# Minibinder variants against ATP synthase subunit delta

The target is ATP synthase subunit delta from Negativicoccus succinicivorans.

Target sequence: MKNNRELAKKYAAALLALAKETGTLEEVEQELAQIGEIVQQNPELTDFLRNQLISREAKKEVVERIFMQHLNPMVMRFLGVVIDRGRIALLPDIIDVYLELSHVERNIAEAQVRLAVDLTDEEETRLIRELTELTGKEIYLEKTIDPSILGGMIVTIGDRRIDGSLKRQLHEMKTTLLSEKHGIEVTNAI

Starting binder sequence: SRLAREQKREARKYVRKALRAMDRVAAQNPPGSPRELRLSLKAFAREYRKRRRAVERVIRKAQ

This is the structural model for those sequences.
């Protein structure tokens, strides 16, 4: 069972490599999301695909009939390979890993922001700019209004958490990263 | 085994009927349209439910 994530990673990495070569990372991501949603929302299809009494050839034929006119040919071929190898049960994991790998490849970071009160547009733009400068990545904010926090905001990027004022938090993050002996001066953030 | 062959034969029958139902949807709708996709999924689901009982009967006879 622990091998399922590792196996899903191999399939996702192979698909990512093909999507990179063709410049279709985002298109493939969108199509995989569509497939995952359709399978989740159609339990008869899910049951059919997981049924070991049904041949891989029959599974492929049905999937092709449903999806061929709706998918990039590369994604349709990828689904065929997953079915031929008997790995369709991994599809949710493959989609999740592909999304993760695609975001890394596109240099995107999501920042989870919990706020006592919402940001003005100006404050949001400044936050994005400062997180972009700190990380070197394109920032997507996911805002949540949480009145239970005692003012200010909590920002999480990856496994790092920032609490308190925006300016002080970002200064502390810069100081921590540079103290790992990268030789960069951190004297002007406050 | 004989049971496995009978179960596979029943499964092939319902796959064929589901494919025919989806072919009828495709003939009545523009290729690749969202309506064609939605109706194909519904046709598949209806045929799958109808034929699931036939497969379950094969399994029950083996018990």
């Amino acid at each position: 069972m622990k091998n399922n994530r590792e196996l899903a990673k191999k399939y996702a990495a192979a698909l990512l490599a093909l999507a990179k070569e063709t410049g279709t990372l985002e298109e493939v991501e969108q199509e995989l999301a569509q497939i995952g949603e359709i399978v989740q929302q159609n339990p008869e299809l899910t049951d059919f695909l997981r049924n070991q009494l049904i041949s891989r050839e029959a599974k492929k034929e049905v999937v092709e009939r449903i999806f061929m006119q709706h998918l990039n040919p590369m994604v349709m071929r990828f689904l065929g390979v997953v079915i031929d190898r008997g790995r369709i049960a991994l599809l949710p994991d493959i989609i999740d890993v592909y999304l993760e790998l695609s975001h890394v490849e596109r240099n995107i970071a999501e920042a989870q922001v919990r706020l006592a009160v919402d940001l003005t547009d100006e404050e949001e733009t400044r936050l994005i700019r400062e997180l972009t400068e700190l990380t070197g990545k394109e920032i997507y904010l996911e805002k949540t209004i949480d009145p239970s926090i005692l003012g200010g905001m909590i920002v999480t990027i990856g496994d790092r958490r920032i609490d308190g004022s925006l300016k002080r938090q970002l200064h502390e993050m810069k100081t921590t990263l540079l103290s790992e002996k990268h030789g960069i001066e951190v004297t002007n953030a406050i | 085994s004989r049971l496995a062959r009978e179960q596979k034969r029943e499964a092939r029958k319902y796959v064929r009927k589901a494919l025919r139902a989806m072919d009828r949807v495709a003939a009545q709708n523009p290729p690749g349209s969202p309506r064609e996709l939605r109706l194909s999924l519904k046709a598949f689901a209806r045929e799958y439910r109808k034929r699931r009982r036939a497969v379950e009967r094969v399994i029950r006879k083996a018990q």

All structures and binding effects described here are computed, not measured.

## 1. Position 45

Problem: With the starting binder as the baseline, what does mutating alanine 45 to lysine in helix 2 do?

Solution: Predicted binding is essentially unchanged, so Ala45 stays. Lysine keeps alanine's contact with target Glu44 and adds packing and a hydrogen bond with target Asn42, without a net benefit.

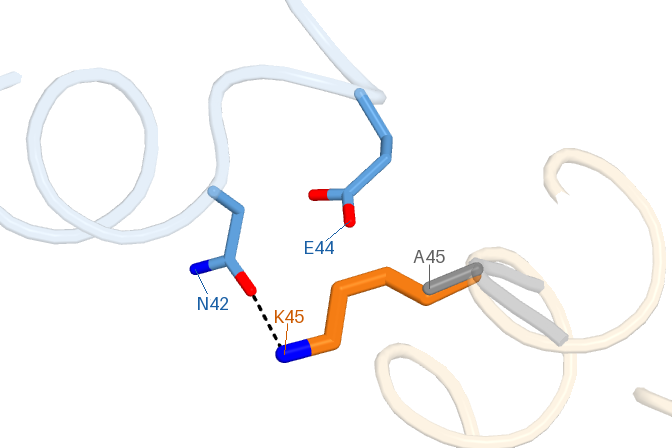
Alanine 45 (gray) to lysine (orange), with target Asn42 and Glu44 in blue. Only one of the repeated predictions is pictured each time, with dashes for its possible hydrogen bonds; the text counts only contacts that most of the models share.

## 2. Position 48

Problem: How does tyrosine 48 to leucine, in the binder's second helix, fare?

Solution: It scores far below the baseline. Leucine still meets target Glu44 and Phe48 but loses tyrosine's packing and hydrogen bond with target Asp47. Binder Tyr14 and Met22 also lose contacts, suggesting that the hydroxyl-bearing ring supports the wider interface.

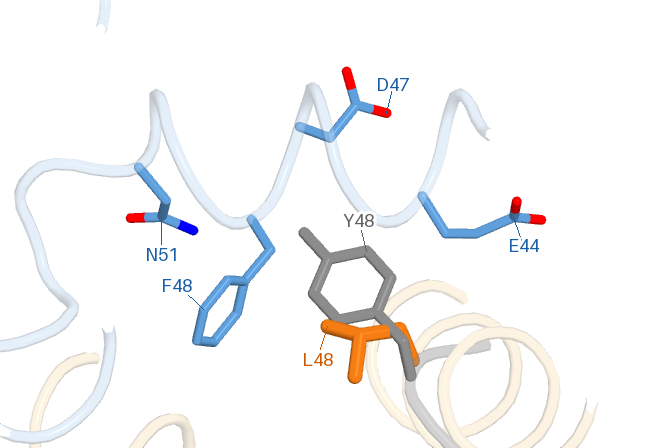
Tyrosine 48 to leucine, with target Glu44, Asp47 and Phe48.

## 3. Position 41

Problem: What follows from mutating binder leucine 41 to tyrosine in helix 2?

Solution: Predicted binding is greatly reduced. Leucine nestles against target Ile38, Asn42 and Ile66, whereas the variant cannot be placed reliably. This largely nonpolar site may be too tight for a ring with a polar tip.

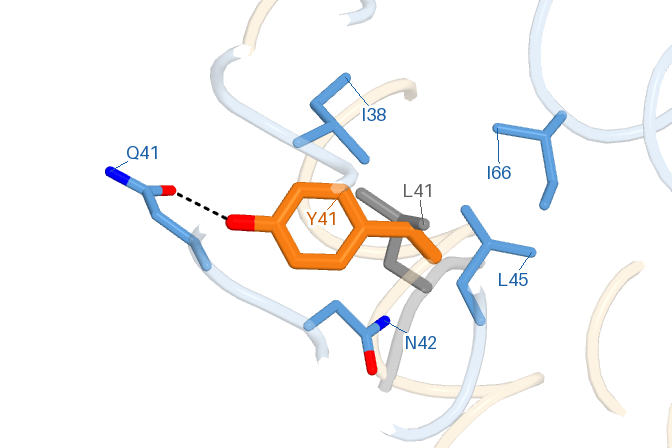
Leucine 41 to tyrosine, with target Ile38, Asn42 and Ile66.

## 4. Position 14

Problem: What is the effect of tyrosine 14 to glutamate in the binder's first helix?

Solution: It is predicted to be strongly deleterious. Tyrosine lies against target Phe48 and Ile54; with glutamate, the binding geometry becomes uncertain. A charge probably suits this hydrophobic patch poorly, since burial would strip away its water.

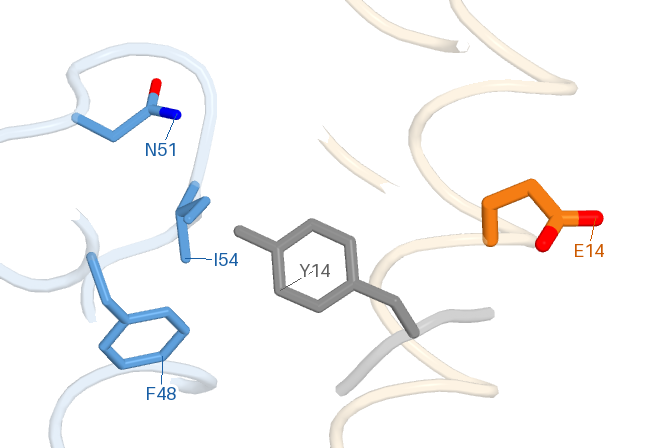
Tyrosine 14 to glutamate, overlaid on the baseline pose, with target Phe48, Asn51 and Ile54.

## 5. Position 23

Problem: Does mutating binder aspartate 23 to glutamate, in helix 1, matter?

Solution: The mutation is predicted to be neutral and is not kept. Aspartate forms a salt bridge with target Arg65, which the longer glutamate only grazes. That precise pairing appears dispensable, at least while the negative charge remains.

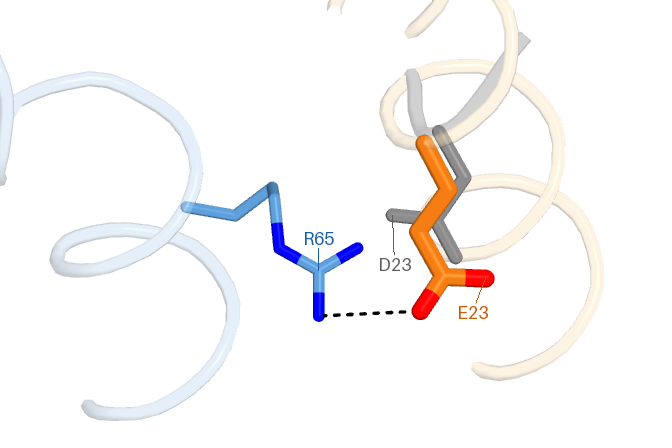
Aspartate 23 to glutamate, with target Arg65.

## 6. Position 33

Problem: How does serine 33 to leucine, in the binder's loop, compare with the baseline?

Solution: It scores far below. Serine only brushes target His70, yet the variant has no dependable bound arrangement. The contacts do not explain this; the loop may need a small or polar residue to hold its shape.

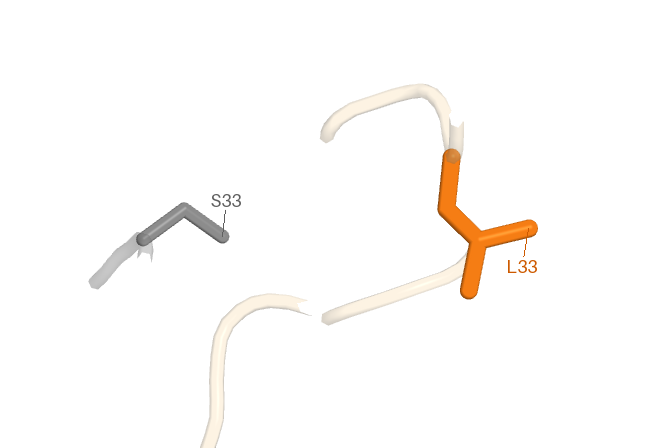
Serine 33 to leucine, overlaid on the baseline pose, with no target residue near enough to show.

## 7. Position 32

Problem: What happens on mutating glycine 32 to methionine in the same loop?

Solution: The complex is predicted to be greatly destabilized. Glycine's backbone hydrogen-bonds to target His70, while methionine leaves the binder's placement unresolved. Glycine allows backbone angles that other residues resist, and this turn may depend on them.

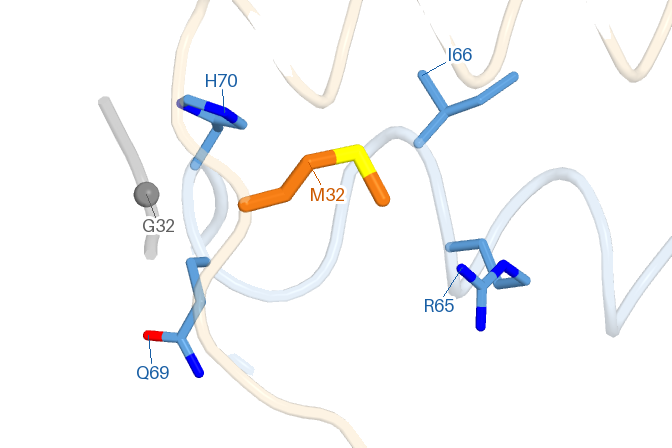
Glycine 32 to methionine, with target Arg65, Ile66, Gln69 and His70.

## 8. Position 36

Problem: What does glutamate 36 to asparagine do in binder helix 2?

Solution: Predicted binding stays about level, and Glu36 remains. Its hydrogen bond to target His70 disappears, and the shorter asparagine finds no lasting partner. The bond probably adds little, perhaps because water can replace it.

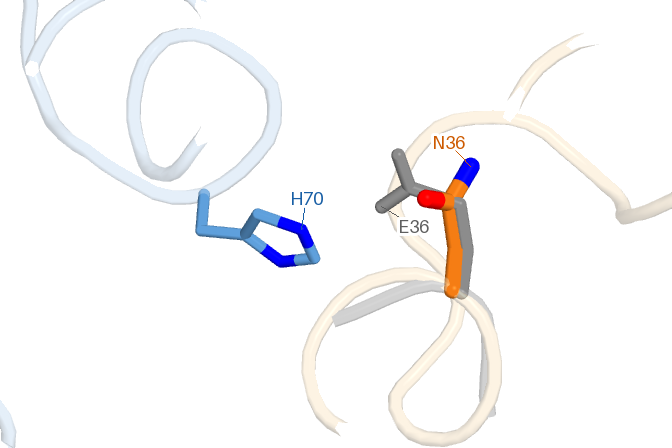
Glutamate 36 to asparagine, with target His70.

## 9. Position 22

Problem: How does methionine 22 to isoleucine, in binder helix 1, affect the complex?

Solution: Predicted binding is improved, and this variant becomes the baseline. Both side chains rest against target Arg65 and Ile66. Nearby, binder Leu37 shifts from target Ile66 to Phe67, binder Phe44 gains target Ile66, and binder Asp23 adds packing against target Arg65. The stiffer, branched isoleucine may help its neighbors settle.

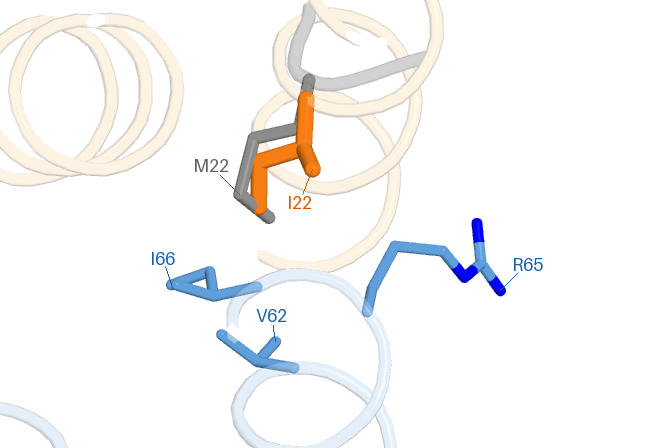
Methionine 22 to isoleucine, with target Val62, Arg65 and Ile66.

## 10. Position 15

Problem: Where does valine 15 to tryptophan, in binder helix 1, rank?

Solution: It scores below the baseline. Valine touches target Ala58, and tryptophan also reaches target Phe48 and Glu61, but binder Tyr14 loses target Ile54. The bulky ring may crowd the interface despite touching more of it.

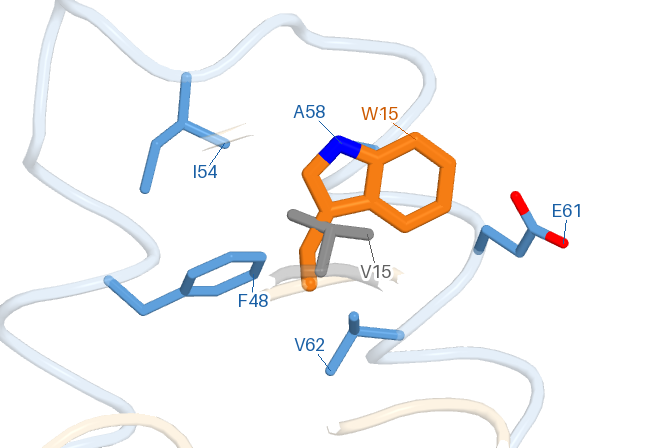
Valine 15 to tryptophan, with target Phe48, Ile54, Ala58 and Glu61.

## 11. Position 36

Problem: What results from mutating binder glutamate 36 to serine?

Solution: The change is predicted to be neutral, so the baseline stands. Like asparagine, serine gives up the hydrogen bond to target His70 and makes no persistent contact, again suggesting that this bond is optional.

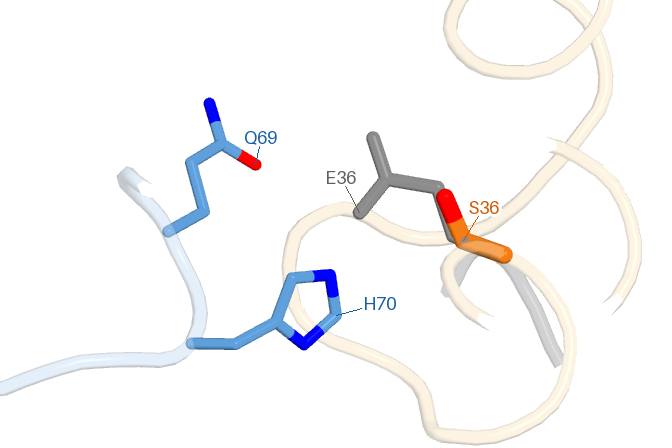
Glutamate 36 to serine, with target Gln69 and His70.

## 12. Position 14

Problem: How does the binder respond to mutating tyrosine 14 to leucine?

Solution: The mutation is predicted to be beneficial and joins Ile22 in the baseline. Leucine keeps the contact with target Phe48 but not with Ile54. Contacts alone do not explain the gain; given the glutamate result, a wholly nonpolar side chain may suit this patch best.

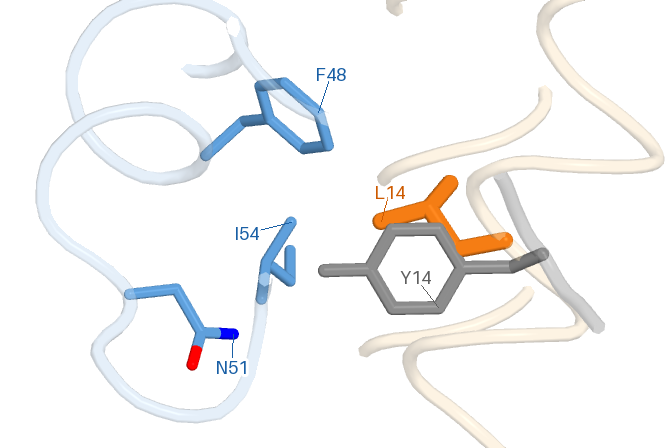
Tyrosine 14 to leucine, with target Phe48, Asn51 and Ile54.

## 13. Position 49

Problem: What is the consequence of arginine 49 to tyrosine in binder helix 2?

Solution: Predicted binding is reduced. Arginine lies along target Glu44 and forms a salt bridge with it, whereas uncharged tyrosine has no consistent partner. A new bridge from binder Arg52 to target Asp47 apparently fails to compensate.

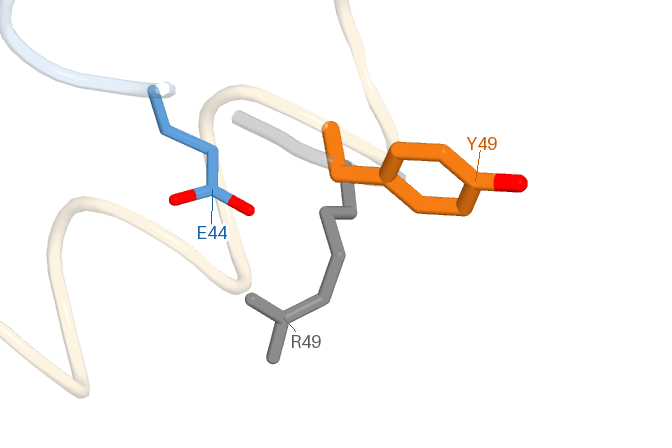
Arginine 49 to tyrosine, with target Glu44.

## 14. Position 44

Problem: How does phenylalanine 44 to leucine, also in binder helix 2, fare?

Solution: It is predicted to destabilize the complex severely. Phenylalanine spans target Glu44, Leu45, Phe48, Val62 and Ile66, and no trustworthy complex emerges with leucine. The smaller side chain probably cannot fill this central pocket, although it is also hydrophobic.

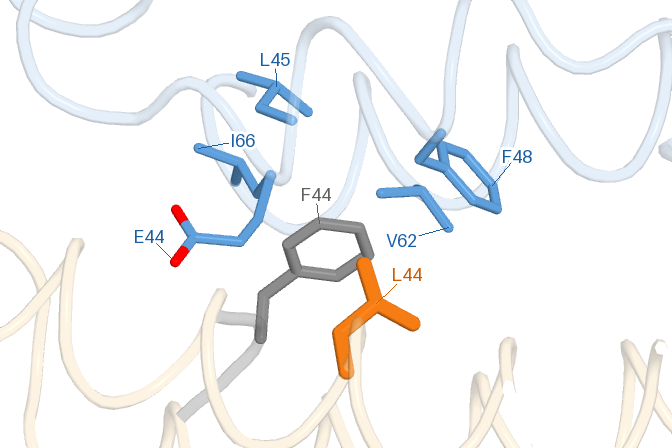
Phenylalanine 44 to leucine, with target Glu44, Leu45, Phe48, Val62 and Ile66.

## 15. Position 8

Problem: What does lysine 8 to leucine do early in binder helix 1?

Solution: Predicted binding is about the same, and Lys8 is retained. Lysine leans on target Leu53, which leucine hardly reaches, so the added hydrophobicity seems to go unused.

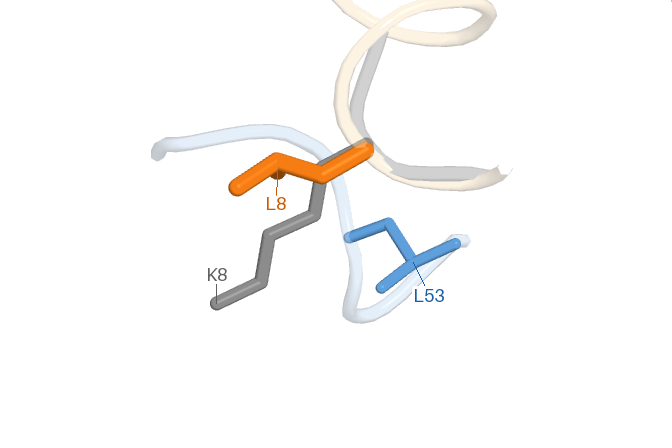
Lysine 8 to leucine, with target Leu53.

## 16. Position 19

Problem: Does leucine 19 to phenylalanine, in binder helix 1, alter the prediction?

Solution: The variant scores far below the baseline. Both residues contact target Glu61, Val62 and Arg65, but packing is lost between binder Asp23 and target Arg65, and between binder Phe44 and target Glu44. Although binder Leu37 regains target Ile66, the larger ring may wedge the surfaces out of alignment.

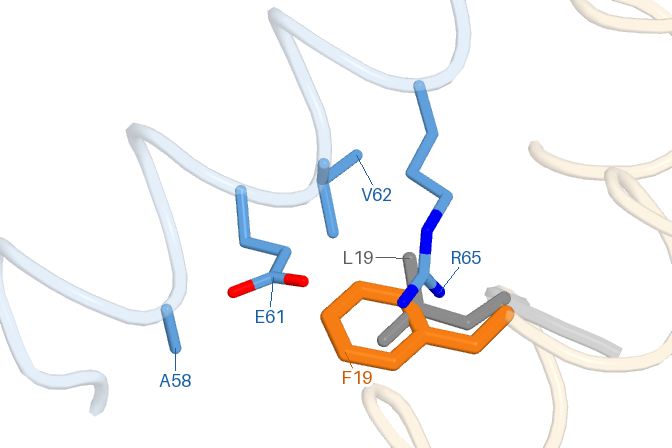
Leucine 19 to phenylalanine, with target Glu61, Val62 and Arg65.

## 17. Position 51

Problem: What follows from arginine 51 to phenylalanine in binder helix 2?

Solution: It is predicted to stabilize the complex and is carried forward. Arginine has no lasting target contact, and phenylalanine only skims target Asn51 and Leu53. Binder Tyr48 gains a hydrogen bond to target Asn51, while binder Val15 loses target Phe48. The benefit may therefore be indirect, through the positioning of Tyr48.

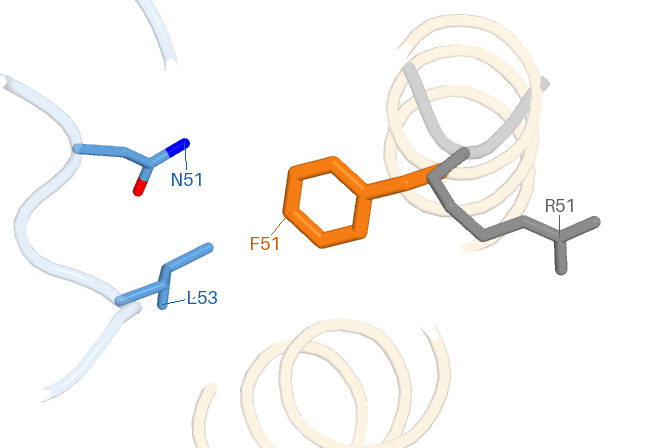
Arginine 51 to phenylalanine, with target Asn51 and Leu53.

## 18. Position 14

Problem: How does mutating binder leucine 14 to phenylalanine compare?

Solution: Predicted binding is effectively unchanged, so Leu14 stays. Phenylalanine keeps target Phe48 and adds Ile54, and binder Val55 meets target Leu53. Nonpolar character seems to matter more here than extra reach.

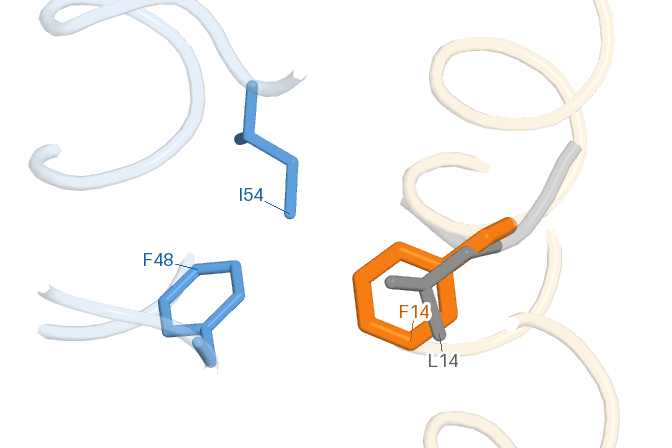
Leucine 14 to phenylalanine, with target Phe48 and Ile54.

## The resulting design and the target's preferences

The best design is variant 17, combining methionine 22 to isoleucine, tyrosine 14 to leucine and arginine 51 to phenylalanine. Its predicted binding is greatly improved over the start, and its interface is modelled with confidence.

Final sequence: SRLAREQKREARKLVRKALRAIDRVAAQNPPGSPRELRLSLKAFAREYRKFRRAVERVIRKAQ

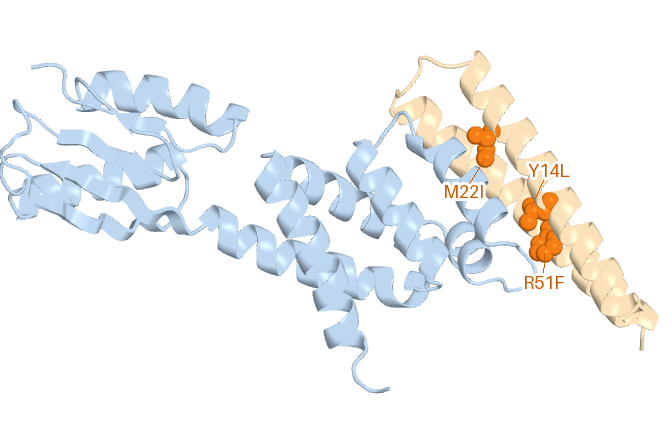
The final complex, with the target pale blue, the binder pale orange and the mutated side chains as orange spheres.

The predictions favor a closely fitted hydrophobic core: aromatic Phe44 on the binder, surrounded by aliphatic Leu19, Ile22 and Leu41, together covering target Ile38, Leu45, Phe48, Val62 and Ile66. Binder position 14 does best with leucine or phenylalanine against target Phe48. Along the target's acidic Glu44 and Asp47, the favored binder residues are positively charged Arg49 and hydrogen-bonding Tyr48, with Phe51 nearby. Binder positions 8, 23, 36 and 45 tolerate the substitutions tried.

On the binder, the predictions argue against bulky rings at 15, 19 and 41, leucine in place of the rings at 44 and 48, a negative charge at 14, trading the charge at 49 for tyrosine, and large hydrophobic replacements for the loop's Gly32 and Ser33.